# Fitting a nanobody to a helical face of a DUF2508 protein

The target was a DUF2508 domain-containing protein from Eubacteriales, and the sequence used may represent just one domain. Its site was a helical surface combining hydrophobic, polar and charged side chains.

Target sequence: MDYLAWGEEYLLEADRLRARVRLLRCQAASFAEGSEADKLEERAQLLYSMYLDCLHVGNHLMRCGRLR

Starting nanobody (VHH): EVQLVESGGGLVQPGGSLRLSCAASGYTVSSRPHGWYRQAPGKGREFVAAIGFLGSTNYADSVKGRFTISRDNSKNTVYLQMNSLRAEDTAVYYCAALDPSRDYGLYWGQGTQVTVSS

Predicted starting complex, target first:
């Protein structure tokens, strides 16, 4: 198993998740005040935790691969 | 059917502690992210803490260092340990899970009341 390749896959997924969070927040900003904007932001907050998962694992694997 | 049931709320003095539980059914808690939100009377619902499906955590600034989100996969339950409670923490606390079947929105529990008062 190549740690650098594995880590890169996680970092790519982190980038996709970050983009999805940004999209949700842009959509929320396009609504007037109300429950629709709140729903989008609430979802973005939980999706951000998936981004953190992938970022953390990806960075860890990259560090392991560079030490070898 | 997905269900989330919160418990563990109550009346507590300032400086006290409570542990909230969110029992999930219809899915495994390790398969999606969860969060705790709270709503004080007359205010909007605000983010408290989240845990990703791989275990990364994220907290609102107002609760960092005092609250800890965790989960126990064997009990299919998400927890919120609340320490050093203050009057401003008084709210209904809601557990939420990401809904993978919708573009946006969450599954919600019915909430549990936490009251911090002397």
């Amino acid at each position: 198993m190549d740690y650098l390749a594995w880590g890169e896959e996680y970092l790519l997924e982190a980038d996709r998740l970050r983009a999805r969070v940004r999209l949700l927040r842009c959509q929320a900003a396009s609504f007037a005040e109300g429950s629709e904007a709140d729903k989008l932001e609430e979802r973005a907050q939980l999706l951000y935790s998936m981004y953190l998962d992938c970022l953390h694992v990806g960075n860890h694997l990259m560090r392991c691969g560079r030490l070898r | 059917e997905v269900q989330l049931v919160e418990s563990g709320g109550g009346l507590v003095q300032p400086g006290g502690s409570l542990r909230l539980s969110c029992a999930a059914s219809g899915y495994t808690v390790s398969s999606r992210p969860h969060g705790w939100y709270r709503q004080a009377p007359g205010k909007g619902r605000e983010f408290v803490a989240a845990i990703g499906f791989l275990g990364s955590t994220n907290y609102a600034d107002s609760v960092k260092g005092r609250f800890t989100i965790s989960r126990d996969n064997s009990k299919n339950t998400v927890y919120l340990q609340m320490n050093s409670l203050r009057a401003e923490d008084t709210a209904v606390y809601y557990c939420a899970a990401l809904d993978p079947s919708r573009d946006y929105g969450l599954y919600w529990g019915q909430g549990t009341q936490v009251t911090v008062s002397s």

All structures and binding effects described here were computed, and none was measured. Numbering runs sequentially along each chain and follows no antibody scheme.

In the starting model, the binder's framework met target E42, Q45 and L46, while CDR3 covered target R43, L46 and L47. CDR1 touched target M50, and CDR2 gathered around target D53. Each candidate introduced one or more swaps into the working design, meaning the best binder so far.

## CDR1 and CDR2 along the helix

The first candidate was P33L, at a CDR1 proline that rested against target M50. In short, binding was likely far worse. The leucine variant could not be placed reliably on the target, perhaps because the longer side chain had too little room.

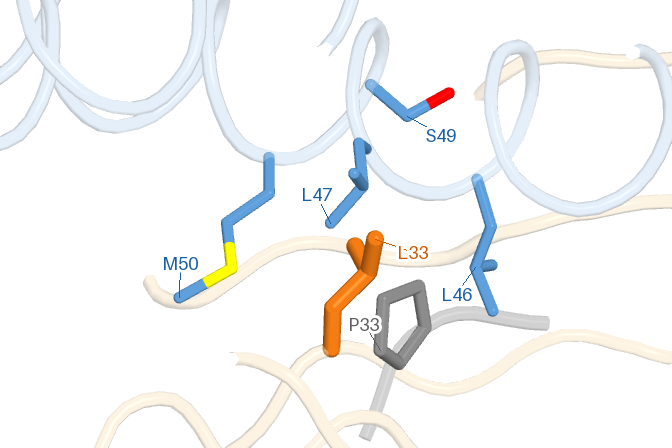
P33L beside target L46, S49 and M50, with the old side chain gray, the new one orange and target residues blue. Each close-up shows one of several predicted models, with close polar atoms joined by dashes; a bond that most other predictions lack is treated as absent in the text.

G52N and G105Y replaced two glycines, one grazing target S49 and D53, the other hydrogen-bonding through its backbone to target R43. We'd expect this variant to bind far more weakly than the working design. No convincing complex emerged, and either new side chain could have obstructed a close approach.

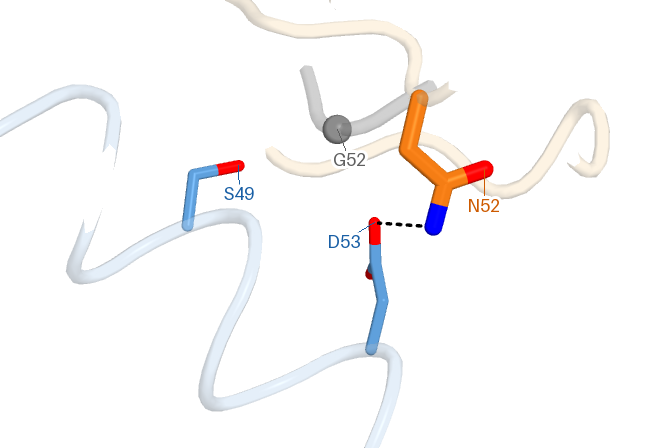
G52N near target S49 and D53.

P33A, N58W and G105T came together. The proline had touched target M50, the asparagine target L52, and the glycine's backbone target R43. With these swaps present, the binder's hold was predicted to tighten, and this became the working design. Binder A33 kept the methionine contact, while T105 only brushed target R43. Binder W58 spread across target Q45, Y48, S49 and L52 and hydrogen-bonded to the Q45 backbone. A ring spanning successive helical turns was an appealing explanation, although the tryptophan was never tested alone.

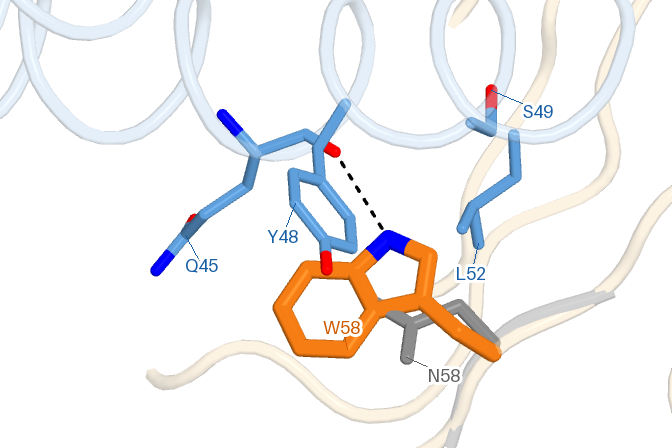
N58W with target Q45, Y48, S49 and L52.

Next were A33Y, A50Q and G52Y. Binder A33 lay against target M50, A50 skimmed target Q45, L46 and S49, and the G52 backbone now bonded to target S49. The modelled grip loosened sharply, leaving no dependable binding geometry. Enlarging three small residues so near the helix probably crowded it.

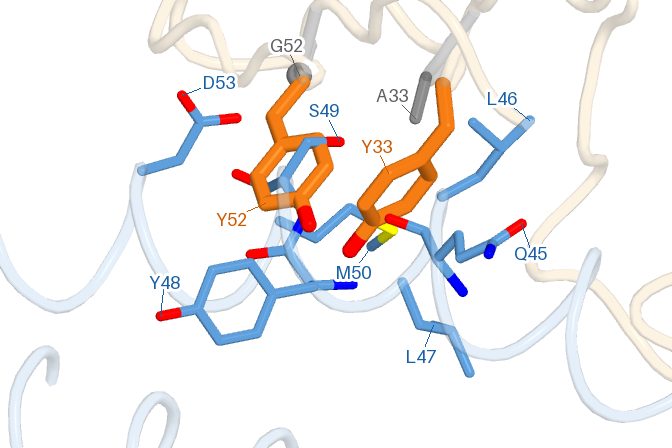
G52Y and A33Y laid onto the earlier design's pose, near target L46, S49, M50 and D53.

## CDR3 and the hydrophobic patch

A33I altered the same contact with target M50, while Y104W replaced a tyrosine that lay against target R43, L47 and M50 and made a backbone hydrogen bond to R43. The upshot was much worse predicted binding. With no trustworthy complex to inspect, I suspected bulk at binder position 33, given P33L, but the larger ring could also have contributed.

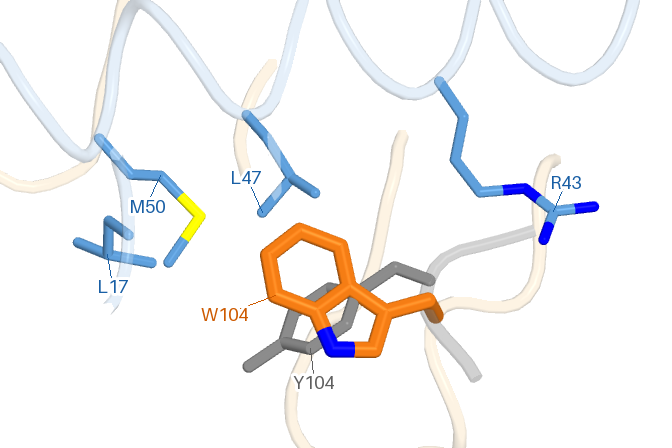
Y104W overlaid on the earlier pose, with target R43, L47 and M50.

L98D changed only the CDR3 leucine nestled against target L46 and L47. Binding was expected to be far weaker than the working design's, and the variant found no credible placement. Aspartate would both remove hydrophobic contact and bring a charge against two leucines, where little could repay the cost of shedding its water.

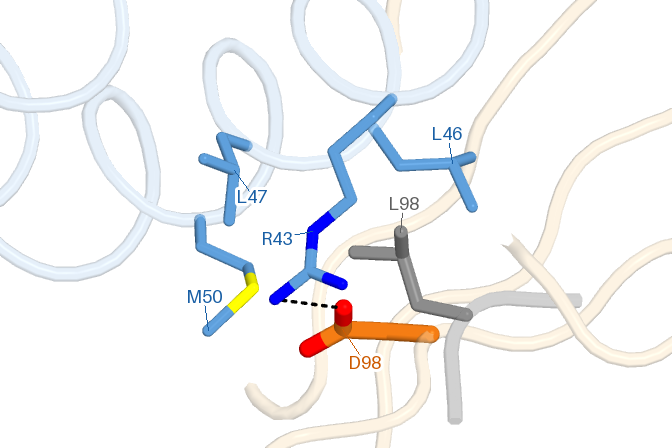
L98D among target R43, L46, L47 and M50.

## CDR2 around target S49 and D53

S56Y was paired with L106N. Binder S56 touched target L52 and D53, hydrogen-bonding to the side chain and backbone of D53 and to target H56. Binder L106 leaned on target E42, R43 and L46. With both swaps in place, the hold was predicted to loosen.

Binder Y56 kept its backbone bond to target D53 and a bond to target H56, but lost the other D53 bonds. Binder N106 reached only target L46. Elsewhere, binder Y37 lost contact with that leucine and W58 lost its bond to target Q45. New contacts from binder A33, L98 and D99 apparently did not make up for these losses.

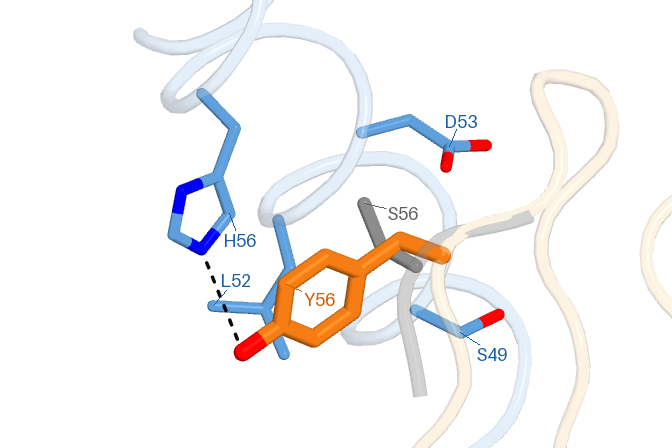
S56Y beside target L52, D53 and H56.

A50Y and G55N replaced an alanine lightly touching target Q45, L46 and S49 and a glycine whose backbone bonded to target D53. The computed grip slackened greatly, and the binder's position became uncertain. Tyrosine may have been too large, or the turn may have needed glycine's flexibility.

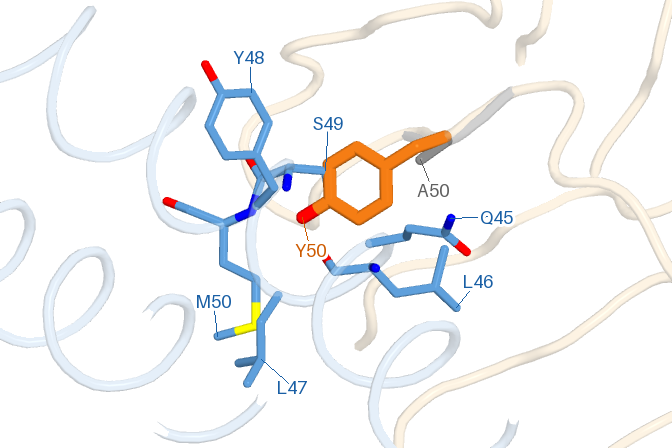
A50Y superimposed on the earlier pose, near target Q45, L46 and S49.

G52Q changed just the glycine whose backbone bonded to target S49. Put briefly, binding was likely much poorer, with no reliable docking. This single swap suggested that CDR2 passed too close to the helix for a sizeable side chain here, consistent with the asparagine and tyrosine candidates.

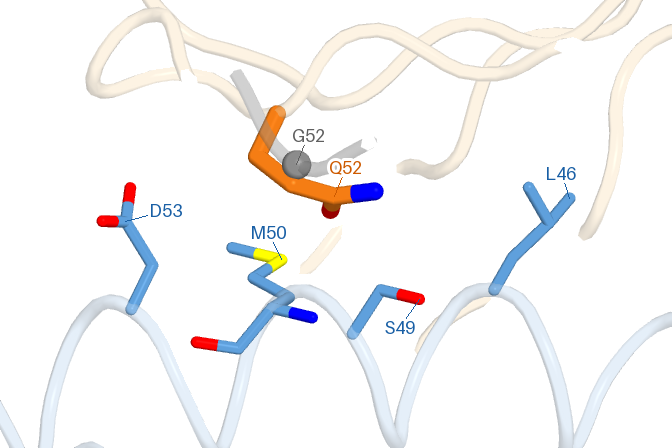
G52Q with target L46, S49, M50 and D53.

A33I, S56R and A96I altered, respectively, the contact with target M50, the hydrogen bonds around target D53 and a glancing contact with target L46. We'd expect much weaker binding than from the working design. No well-defined complex resulted. Arginine might look attractive beside an aspartate, but it could hardly reproduce serine's compact geometry, and the isoleucine at binder position 33 was already suspect.

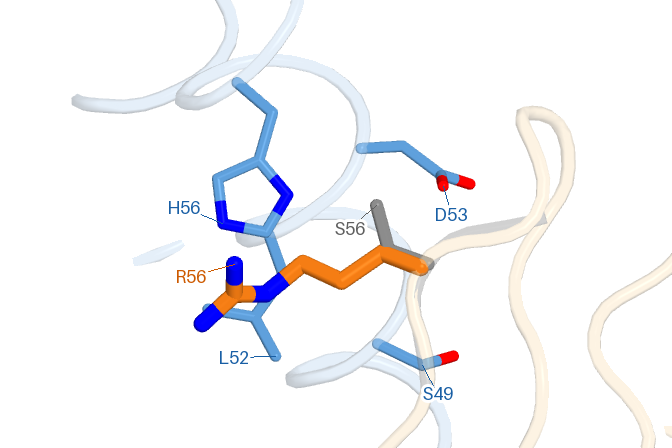
S56R laid onto the earlier pose, beside target L52, D53 and H56.

S56N and A96Y again replaced the serine bonded to target D53 and the alanine grazing target L46. Given this pair, the hold was predicted to weaken severely. The model offered no clear arrangement, so disturbed hydrogen bonds could not be distinguished from crowding by tyrosine.

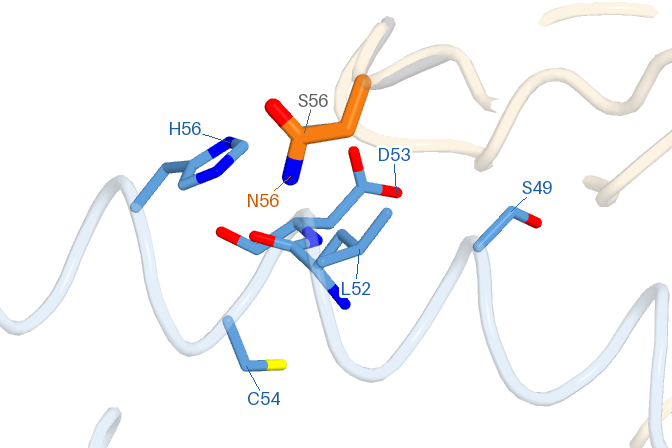
S56N overlaid on the earlier pose, near target L52, D53 and H56.

## The loops facing target R43 and D53

D99G removed a CDR3 aspartate that had no persistent contact with the target. The predicted grip tightened, and the swap joined the working design. Glycine made no lasting contact either, but binder D103 exchanged a salt bridge with target R20 for a backbone hydrogen bond to target R43. The loop may have settled more comfortably, though the contacts alone did not explain the gain.

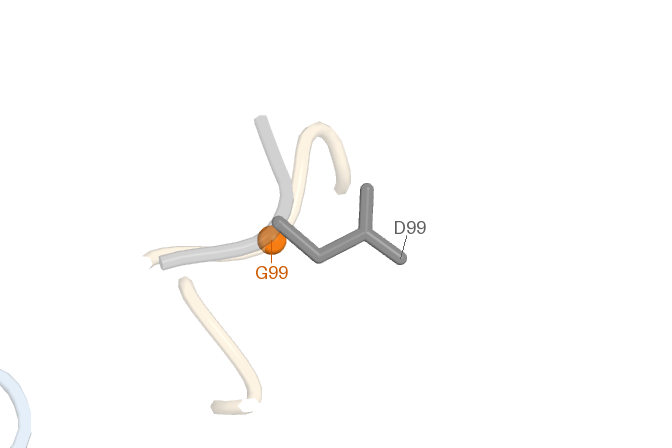
D99G, with no target residue close enough to be drawn.

L54Y, S56G and L106I followed. Binder L54 and S56 both touched and hydrogen-bonded to target D53, while L106 met target E42, R43 and L46. The short version was far worse predicted binding, without a secure placement. Both ends of the interface had changed, so no single swap could be blamed.

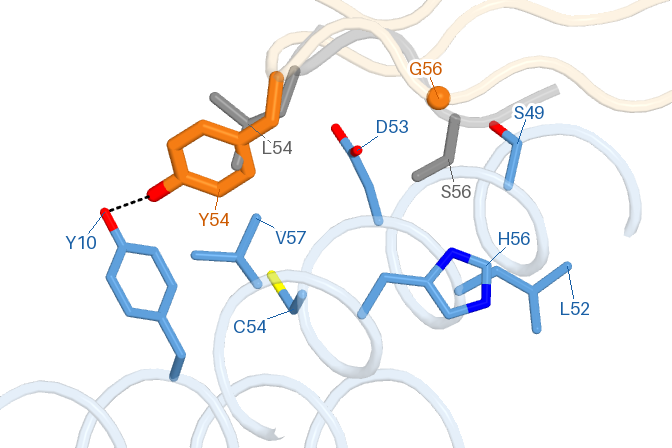
L54Y and S56G near target L52, D53, H56 and V57.

Another candidate combined S56T, Y104K and T105I. The serine bonded to target D53 and H56, and the threonine skimmed target R43. The tyrosine now bonded to target R20 while lying against R43 and L47. Expected binding fell far below the working design's, and the complex was poorly defined. Lysine may have been repelled by the two arginines, or the added methyl at binder position 56 may have crowded the turn.

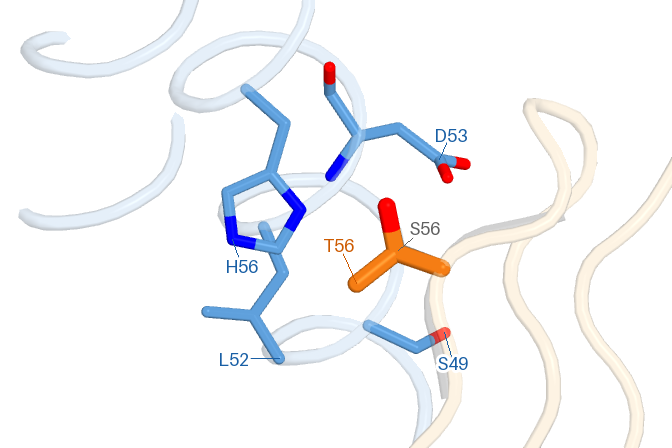
S56T superimposed on the earlier pose, with target L52, D53 and H56.

I51V and D103H changed an isoleucine in faint contact with target S49 and the aspartate whose backbone bonded to target R43. With these present, the modelled hold loosened. Both contacts survived, leaving the decline unexplained, although losing a negative charge near target R20 and R43 was one possibility.

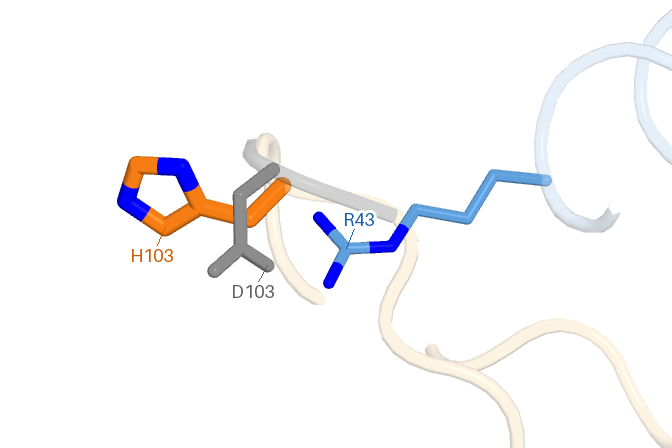
D103H beside target R43.

## Packing across the helical face

F53P and W58H replaced two CDR2 aromatics. Binder F53 touched target M50 and made a backbone bond to target D53, while W58 covered target Q45, Y48, S49 and L52. The grip was predicted to tighten, and both swaps were carried forward.

Binder H58 retained the tryptophan's contacts, including the bond to the target Q45 backbone. Binder P53 still met target M50 but lost the backbone bond, as might be expected without an amide hydrogen. Binder A33 gained contact with target L46, and Y37 lost its bond to target Q45. Proline may have stiffened the loop in a useful shape while the smaller ring sufficed, but their contributions were not separated.

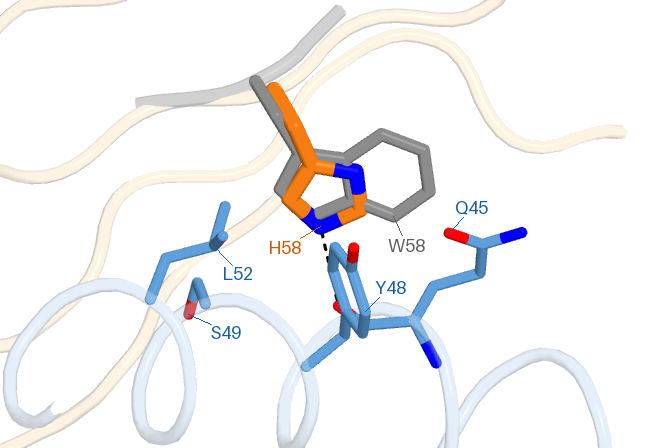
W58H against target Q45, Y48, S49 and L52.

L54K, T105W and L106H changed the leucine against target D53, the threonine brushing target R43 and the leucine against target E42, R43 and L46. In brief, binding was likely far worse. No persuasive fit was found, and any attraction between lysine and aspartate was perhaps outweighed by disrupted packing.

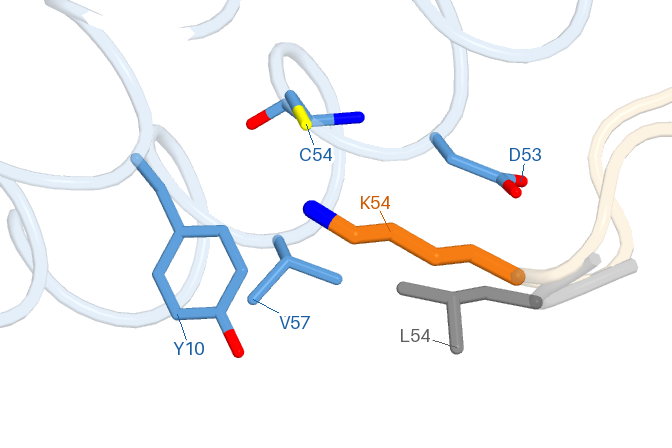
L54K laid onto the earlier pose, near target Y10, D53, C54 and V57.

G52R and L54I replaced the glycine now skimming target S49 and D53 and the leucine contacting that same aspartate. We'd expect binding far weaker than the working design's. The binder could not be positioned with confidence, as with every other replacement of G52, which again suggested a lack of space.

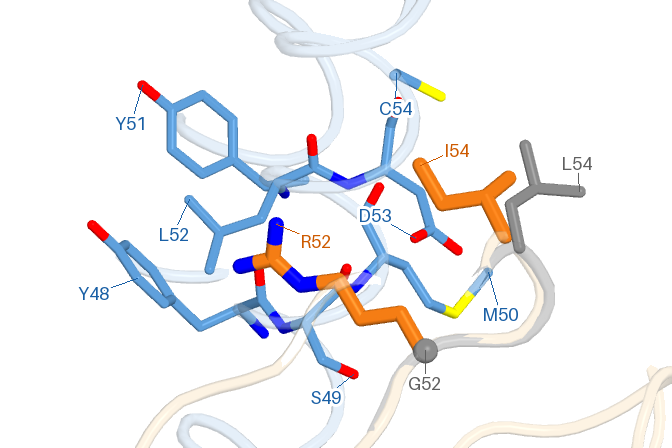
G52R and L54I overlaid on the earlier pose, with target S49, M50 and D53.

A97R changed a CDR3 alanine that only just reached target L46. With arginine there, the hold was predicted to loosen drastically, and no reliable complex remained. A long, charged side chain probably fitted poorly near the hydrophobic patch or disturbed the base of the loop.

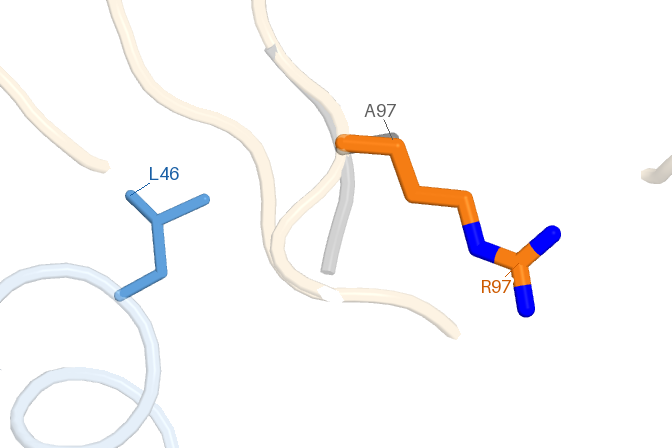
A97R superimposed on the earlier pose, beside target L46.

## The whole interface

The best design came from the F53P and W58H candidate. It differed from the start by P33A, F53P, N58H, D99G and G105T, had a confidently modelled interface and was predicted to bind far better.

Final sequence: EVQLVESGGGLVQPGGSLRLSCAASGYTVSSRAHGWYRQAPGKGREFVAAIGPLGSTHYADSVKGRFTISRDNSKNTVYLQMNSLRAEDTAVYYCAALGPSRDYTLYWGQGTQVTVSS

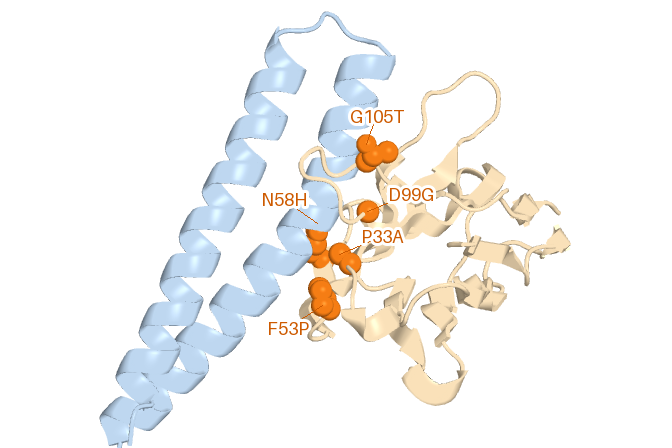
The final complex, with the target pale blue, the binder pale orange and side chains that differ from the start shown as orange spheres.

The predictions favored hydrophobic cover for target L46 and L47, supplied by binder L98 and L106, with Y104 reaching target L24, R43 and L47 and hydrogen-bonding to R20. Around target D53, they favored the backbone bonds of binder L54 and G55 and a small, polar serine at position 56. The better designs carried a hydrogen-bonding ring at binder position 58, lying across target Q45, Y48, S49 and L52. Framework residues Y37, R45 and W108 surrounded target E42, with the arginine forming a salt bridge, although none was varied.

Elsewhere in the binder, the predictions favored compact residues: alanine at 33, glycine at 52 and 99, alanine at 97 and, alongside H58, proline at 53. The clearest things to avoid were bulk at 33 or 52, an acid at 98 and arginine at 97. Enlarging binder A50 or A96 also looked unfavorable, though those swaps were only seen in combination with others.